# Shaping a minibinder against an ABM domain protein

The starting design was a helical minibinder of 69 residues that rested its second and third helices and its C-terminal loop against the target, an ABM domain-containing protein from Cellvibrionales.

Target sequence: MTVLINGTVNFNPDDAVKVLRETAQLMIDTRTQKGCRHYVWSLDPAVPGRIYVHENWESSEHLAAHLSSAYYTDMLALLYQYEIHDTDILKYRIDHAEPVYDETGTPRADFFTG

Starting binder: SEELERAIQEAVEEVKRYARENGISNQEAFRQAFVKLKEVAPDSREALRILVRAAEILAAQDPNVKILF

Binder helix 2 gathered around the target's Y80 and Q81, helix 3 reached D74 and L76, and the loop lay between that target helix and the neighboring strands. Residues numbered 70 and above are the target's, and lower numbers are the binder's unless stated otherwise.

Nothing here was measured: all structures were predicted, and each outcome came from comparing computed interfaces. Every variant was built on the best design so far, called the baseline, and judged against it.

## Helix 2 and the terminal loop

F34→W + K66→D ranked far lower than the start. F34 had rested against A77, Y80 and Q81, and K66 against I84 and H85, but the variant could not be placed reliably on the target. The larger ring or the reversed charge could have been responsible.

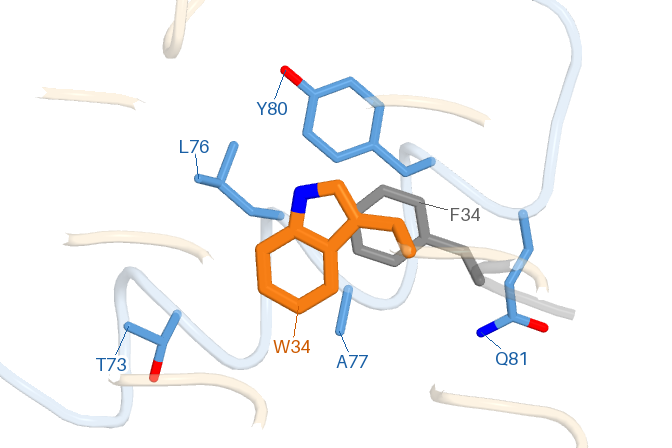
F34→W beside target A77, Y80 and Q81, with the old side chain in gray, the new one in orange and target residues in blue. Here and below, any dashes link polar atoms that lie close in one sampled model; the text counts only contacts that most of the models share.

In the loop, I67→P + F69→H was predicted to be helpful and became the baseline. Proline gave up a contact with Y80 but kept the backbone hydrogen bond to T87, and may have stiffened the loop. Histidine stayed against Y72 and traded the target's W41, L76 and I89 for contact with its I5 and a hydrogen bond to its E55, a bond phenylalanine's ring cannot make. Among other adjustments, Q27 gained a hydrogen bond to the I84 backbone and L68 lost its backbone bond to Y80. Neither change can be credited alone.

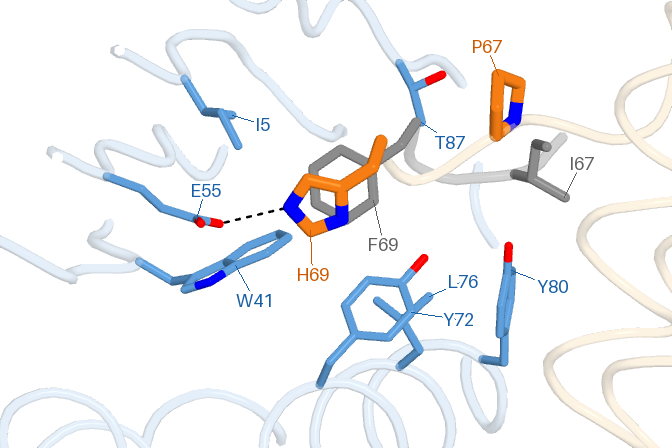
I67→P and F69→H with target I5, E55, Y72, Y80 and T87.

The calculation strongly disfavored R31→P. Arginine had lain along Q81, Y82 and E83 and hydrogen-bonded to the Q81 backbone, whereas the variant had no dependable binding arrangement. Proline cannot donate that bond and may also have distorted helix 2.

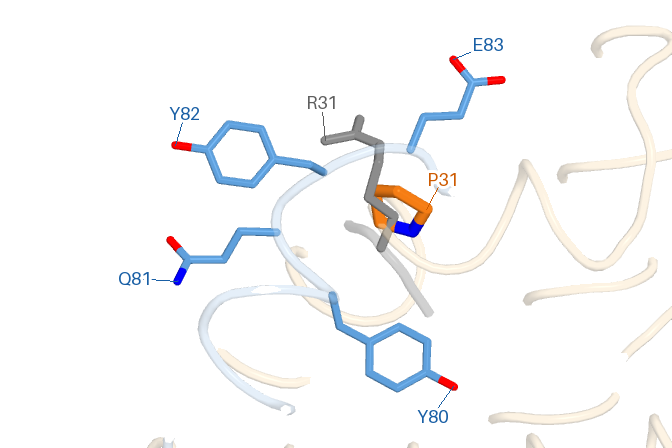
R31→P beside target Q81, Y82 and E83.

R31→M + F34→L also ranked far lower, with its position on the target uncertain. Both new residues suit helices, so the likelier cost was losing arginine's polar tip, the aromatic ring beside Y80, or both.

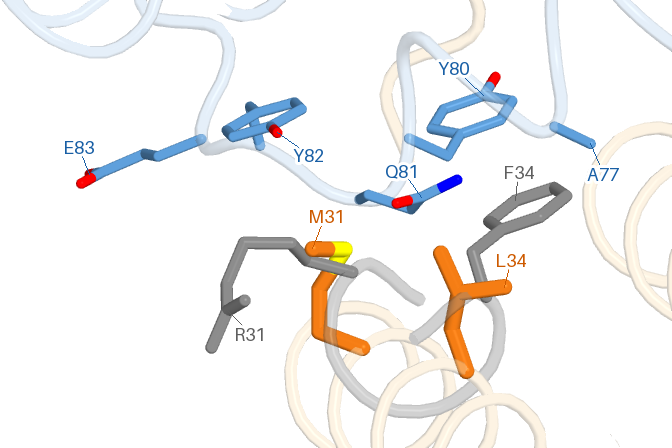
R31→M and F34→L with target A77 and Y80 through E83.

## Along the target helix

On helix 3, R45→K was predicted to be harmless, ranking about level with the baseline, which kept arginine. Lysine lost the contact with A70 but preserved the salt bridge to D74, suggesting that either positive side chain could serve.

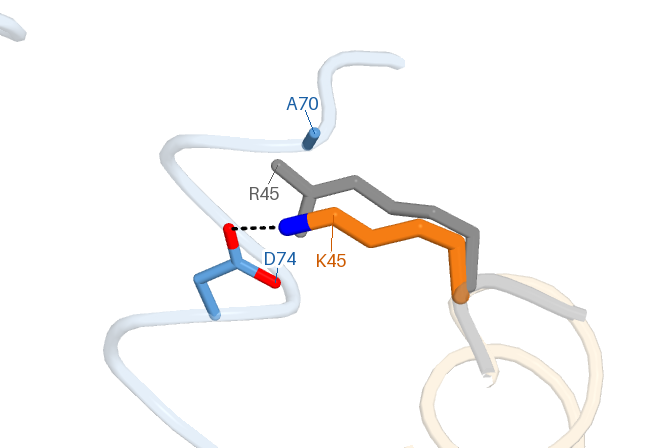
R45→K near target A70 and D74.

V35→N + L68→V ranked lower. Asparagine stayed against Q81 and hydrogen-bonded to its backbone, but R31 lost its own bond to that backbone. In the loop, the shorter valine kept L79 and Y80 and touched target W41, while losing the target's V9, L76 and I84. Competition for the backbone and poorer hydrophobic filling were both plausible costs.

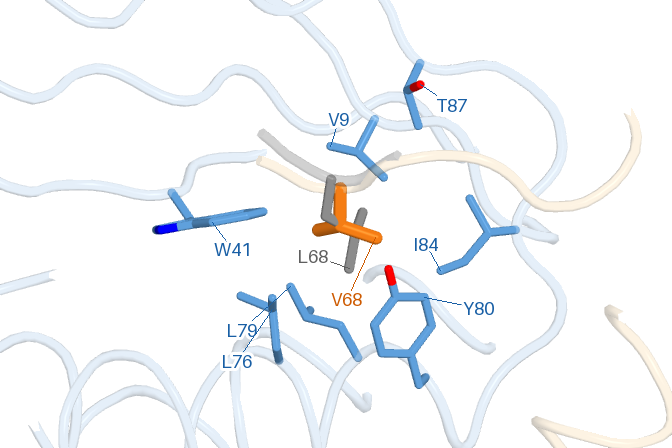
L68→V among target V9, W41, L76, L79, Y80 and I84.

F34→V was predicted to be harmful. Valine still met Y80 and Q81 but no longer reached A77. A small, branched side chain probably covered this face of the target helix less well than a flat ring.

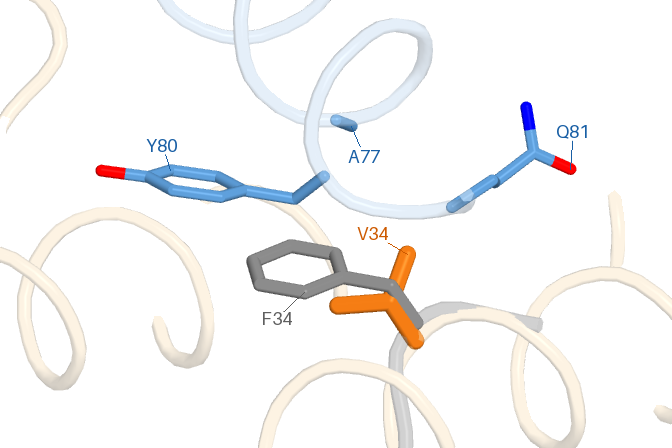
F34→V facing target A77, Y80 and Q81.

The calculation favored L48→K, and it was carried forward. Leucine had only grazed T73, D74 and A77 from helix 3. Lysine lay against A77 and formed a salt bridge with D74, which R45 gave up. Position 48 seemed the better place for that charge, since one side chain could both cover the alanine and reach the acid.

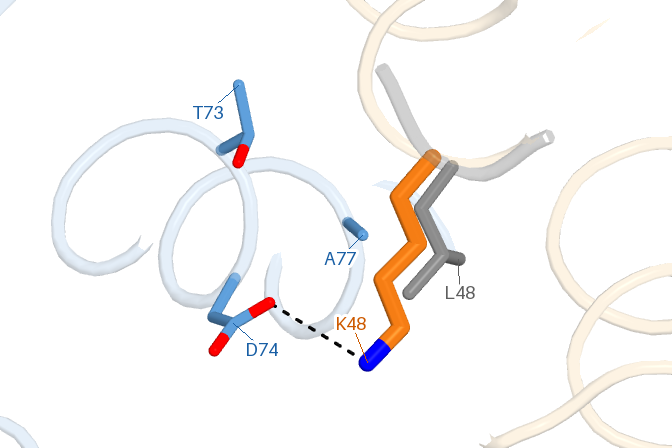
L48→K near target T73, D74 and A77.

## The loop's pocket and the interface edges

L68→Y ranked lower. Leucine had nestled among the target's V9, L76, L79, Y80 and I84. Tyrosine kept L76 and L79, shifted toward target W41 and I89, and made a backbone hydrogen bond to Y80. Although R45 regained its salt bridge, H69 lost target I5 and E55, and E56 lost Y72. The larger ring appeared to fit only by rearranging its neighbors.

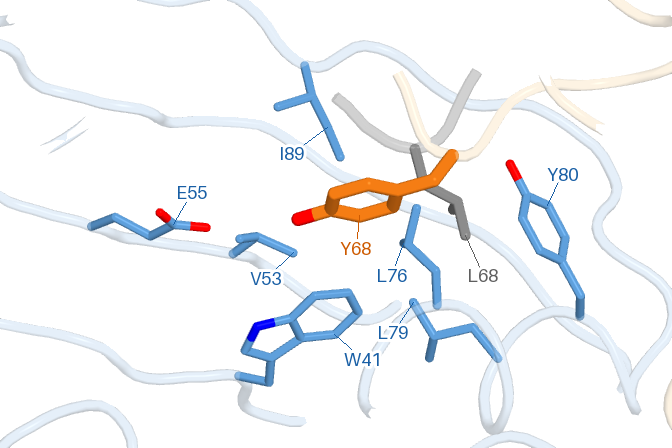
L68→Y among target W41, L76, L79, Y80 and I89.

K38→M + R45→Q ranked higher, and both changes entered the baseline. Position 38 still touched Q81 and position 45 still touched A70, while V52 and E56 lost some packing, so the contacts did not explain the gain. One possibility was that, with K48 paired to D74, these positive charges had little to offer.

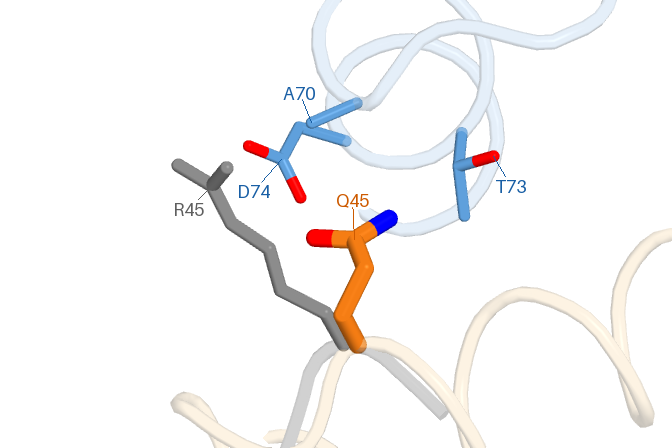
R45→Q near target A70, T73 and D74.

M38→S was disfavored. Methionine had leaned on Q81, which serine hardly reached. Length probably mattered at this spot, and serine is also less inclined to form a helix.

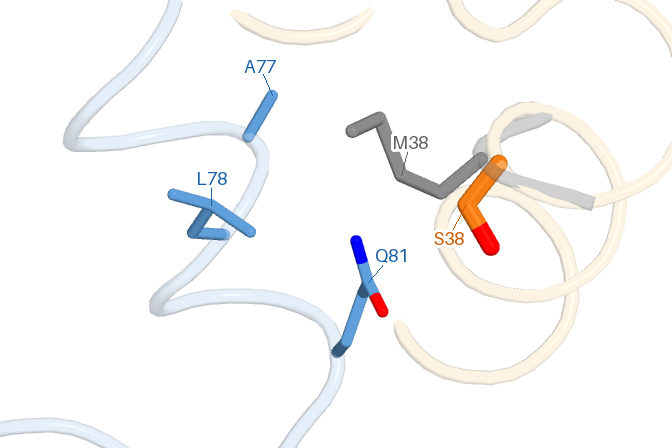
M38→S beside target A77, L78 and Q81.

Q45→R + H69→L left the ranking essentially unchanged and was not kept. Arginine touched A70 as glutamine had. Leucine stayed against Y72 but exchanged target I5 and the bond to target E55 for the target's hydrophobic W41 and I89. The end of the loop seemed to have two workable ways of sitting, though the paired changes could have offset each other.

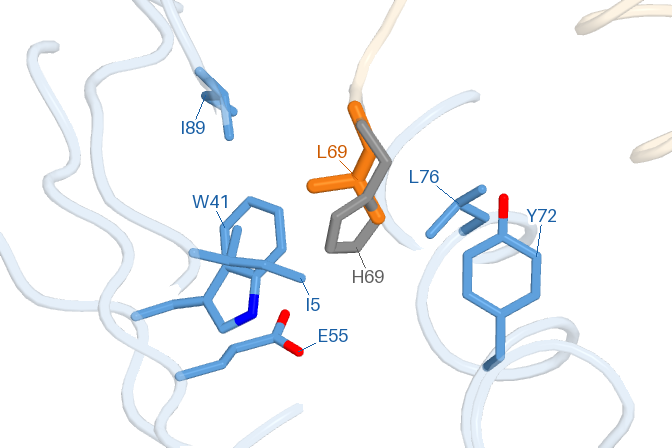
H69→L among target I5, W41, E55, Y72 and I89.

M38→D + Q45→Y was predicted to be very harmful. Aspartate touched A77 instead of Q81, tyrosine remained at A70, and R31 lost contact with E83. A short acid may have been a poor match for an already acidic target, but the bulky tyrosine could have shared the blame.

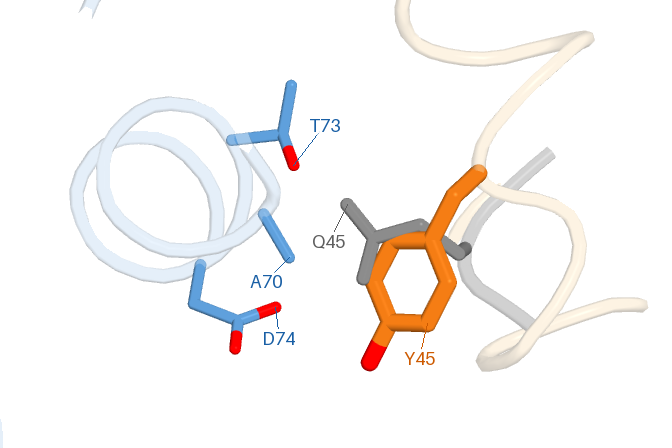
Q45→Y near target A70, T73 and D74.

## Helix 3 and its neighbors

E56→V + L68→Y ranked far lower. Glutamate had hydrogen-bonded to Y72, while valine found no consistent partner. Tyrosine again moved toward target W41 and I89, and H69 again lost target I5 and E55. Since L68→Y alone had cost less on an earlier baseline, removing the glutamate probably added to the penalty.

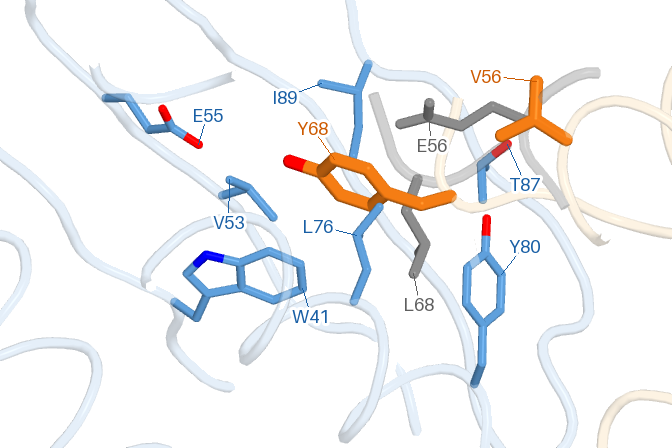
E56→V and L68→Y with target W41, E55, L76, Y80 and I89.

K48→Y was heavily disfavored, and the prediction settled on no convincing complex. Tyrosine could not replace lysine's salt bridge to D74, and with glutamine now at 45, the earlier partner for that acid was gone too. The ring may also have crowded A77.

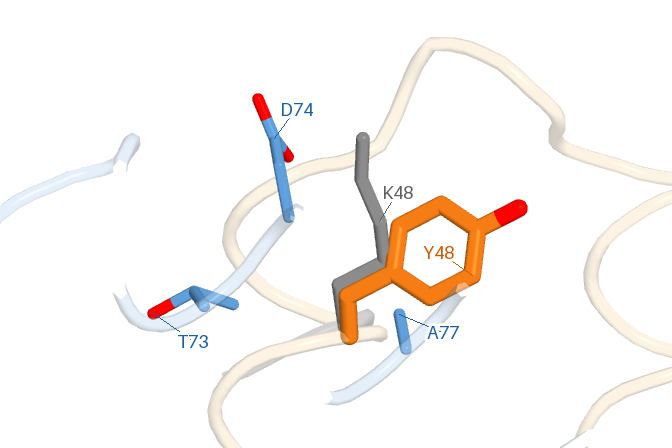
K48→Y laid onto the baseline's pose, near target T73, D74 and A77.

The calculation disfavored E56→F. Phenylalanine exchanged the hydrogen bond to Y72 for packing against L76, and Q45 and R49 both picked up T73. These additions evidently did not compensate, which suggested that a polar partner for Y72 suited this position better than extra hydrophobic surface.

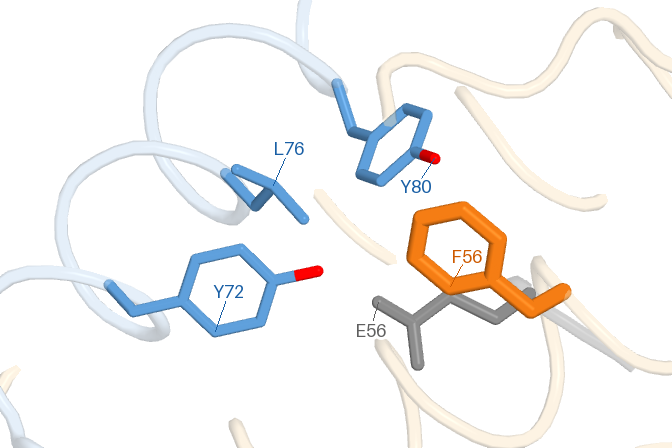
E56→F beside target Y72, L76 and Y80.

V52→K + K66→A ranked far lower and gave no trustworthy placement. V52 had sat against the hydrophobic L76, where a charge would be costly to bury, and alanine lacked the long chain that had lain along I84 and H85. Both variants that replaced K66 fared badly, but neither isolated its role.

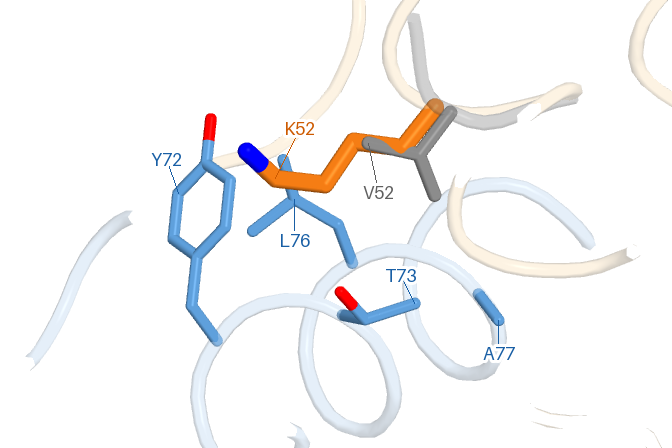
V52→K laid onto the baseline's pose, near target Y72, T73, L76 and A77.

## Where the target helix ends

R31→T was predicted to be very harmful. Threonine still touched Q81 and Y82 but lost E83 and the hydrogen bond to the Q81 backbone. Farther away, H69 lost target I5 and E55, hinting that the shorter side chain altered how the whole binder sat.

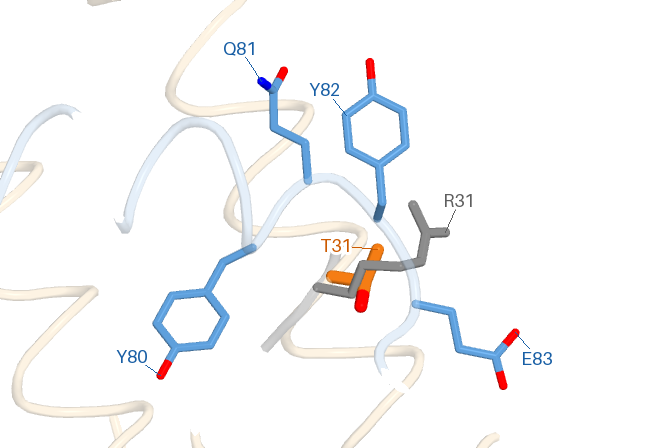
R31→T beside target Q81, Y82 and E83.

R31→H likewise ranked far lower, even though histidine hydrogen-bonded to the backbones of Q81 and Y82. The E83 contact disappeared, as did the same H69 contacts. Hydrogen bonding alone was apparently insufficient. Arginine's reach and positive charge probably suited the exposed carbonyls at the helix end and the acidic E83 just beyond.

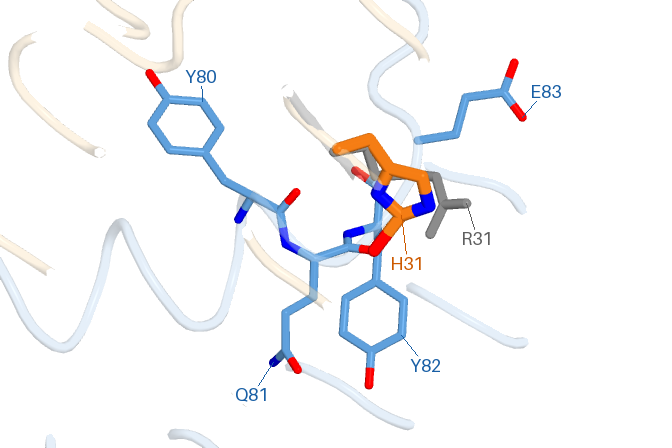
R31→H with target Y80 through E83.

## What this target wants from a binder

The best design carried K38→M + R45→Q + L48→K + I67→P + F69→H. It ranked far higher than the start, and its interface was predicted with confidence.

Final binder: SEELERAIQEAVEEVKRYARENGISNQEAFRQAFVKLMEVAPDSQEAKRILVRAAEILAAQDPNVKPLH

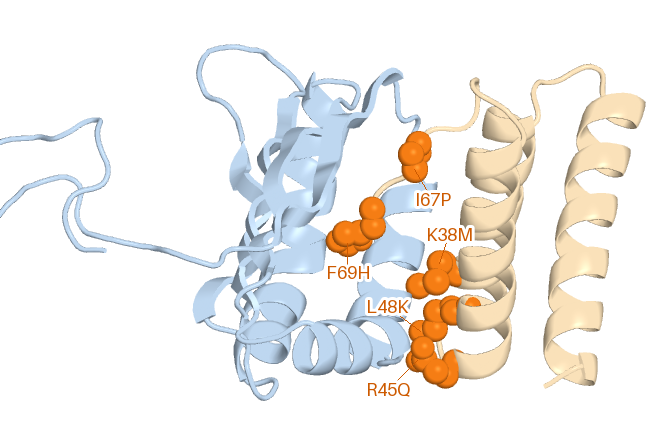
The final complex, with the target in pale blue, the binder in pale orange and side chains that differ from the start as orange spheres.

On helix 2, the predictions favored arginine at 31 against the end of the target helix, phenylalanine at 34 across A77, Y80 and Q81, and a long side chain such as methionine at 38. On helix 3, they favored lysine at 48 for D74 and glutamate at 56 for Y72, with a small hydrophobic residue retained at 52 against L76. In the loop, they preferred leucine at 68 for the hydrophobic pocket, flanked by the proline and histidine pair. Positions 45 and 69 appeared more accommodating.

The calculation disfavored every replacement tried for R31, small side chains at 34 or 38, and aromatic rings at 48, 56 or 68. Acids at 38 or 66 and lysine at 52 also looked risky, though they appeared only alongside other changes. Overall, the predictions favored side chains whose length and charge matched their patch of the target, and a new hydrogen bond did not by itself lift a design.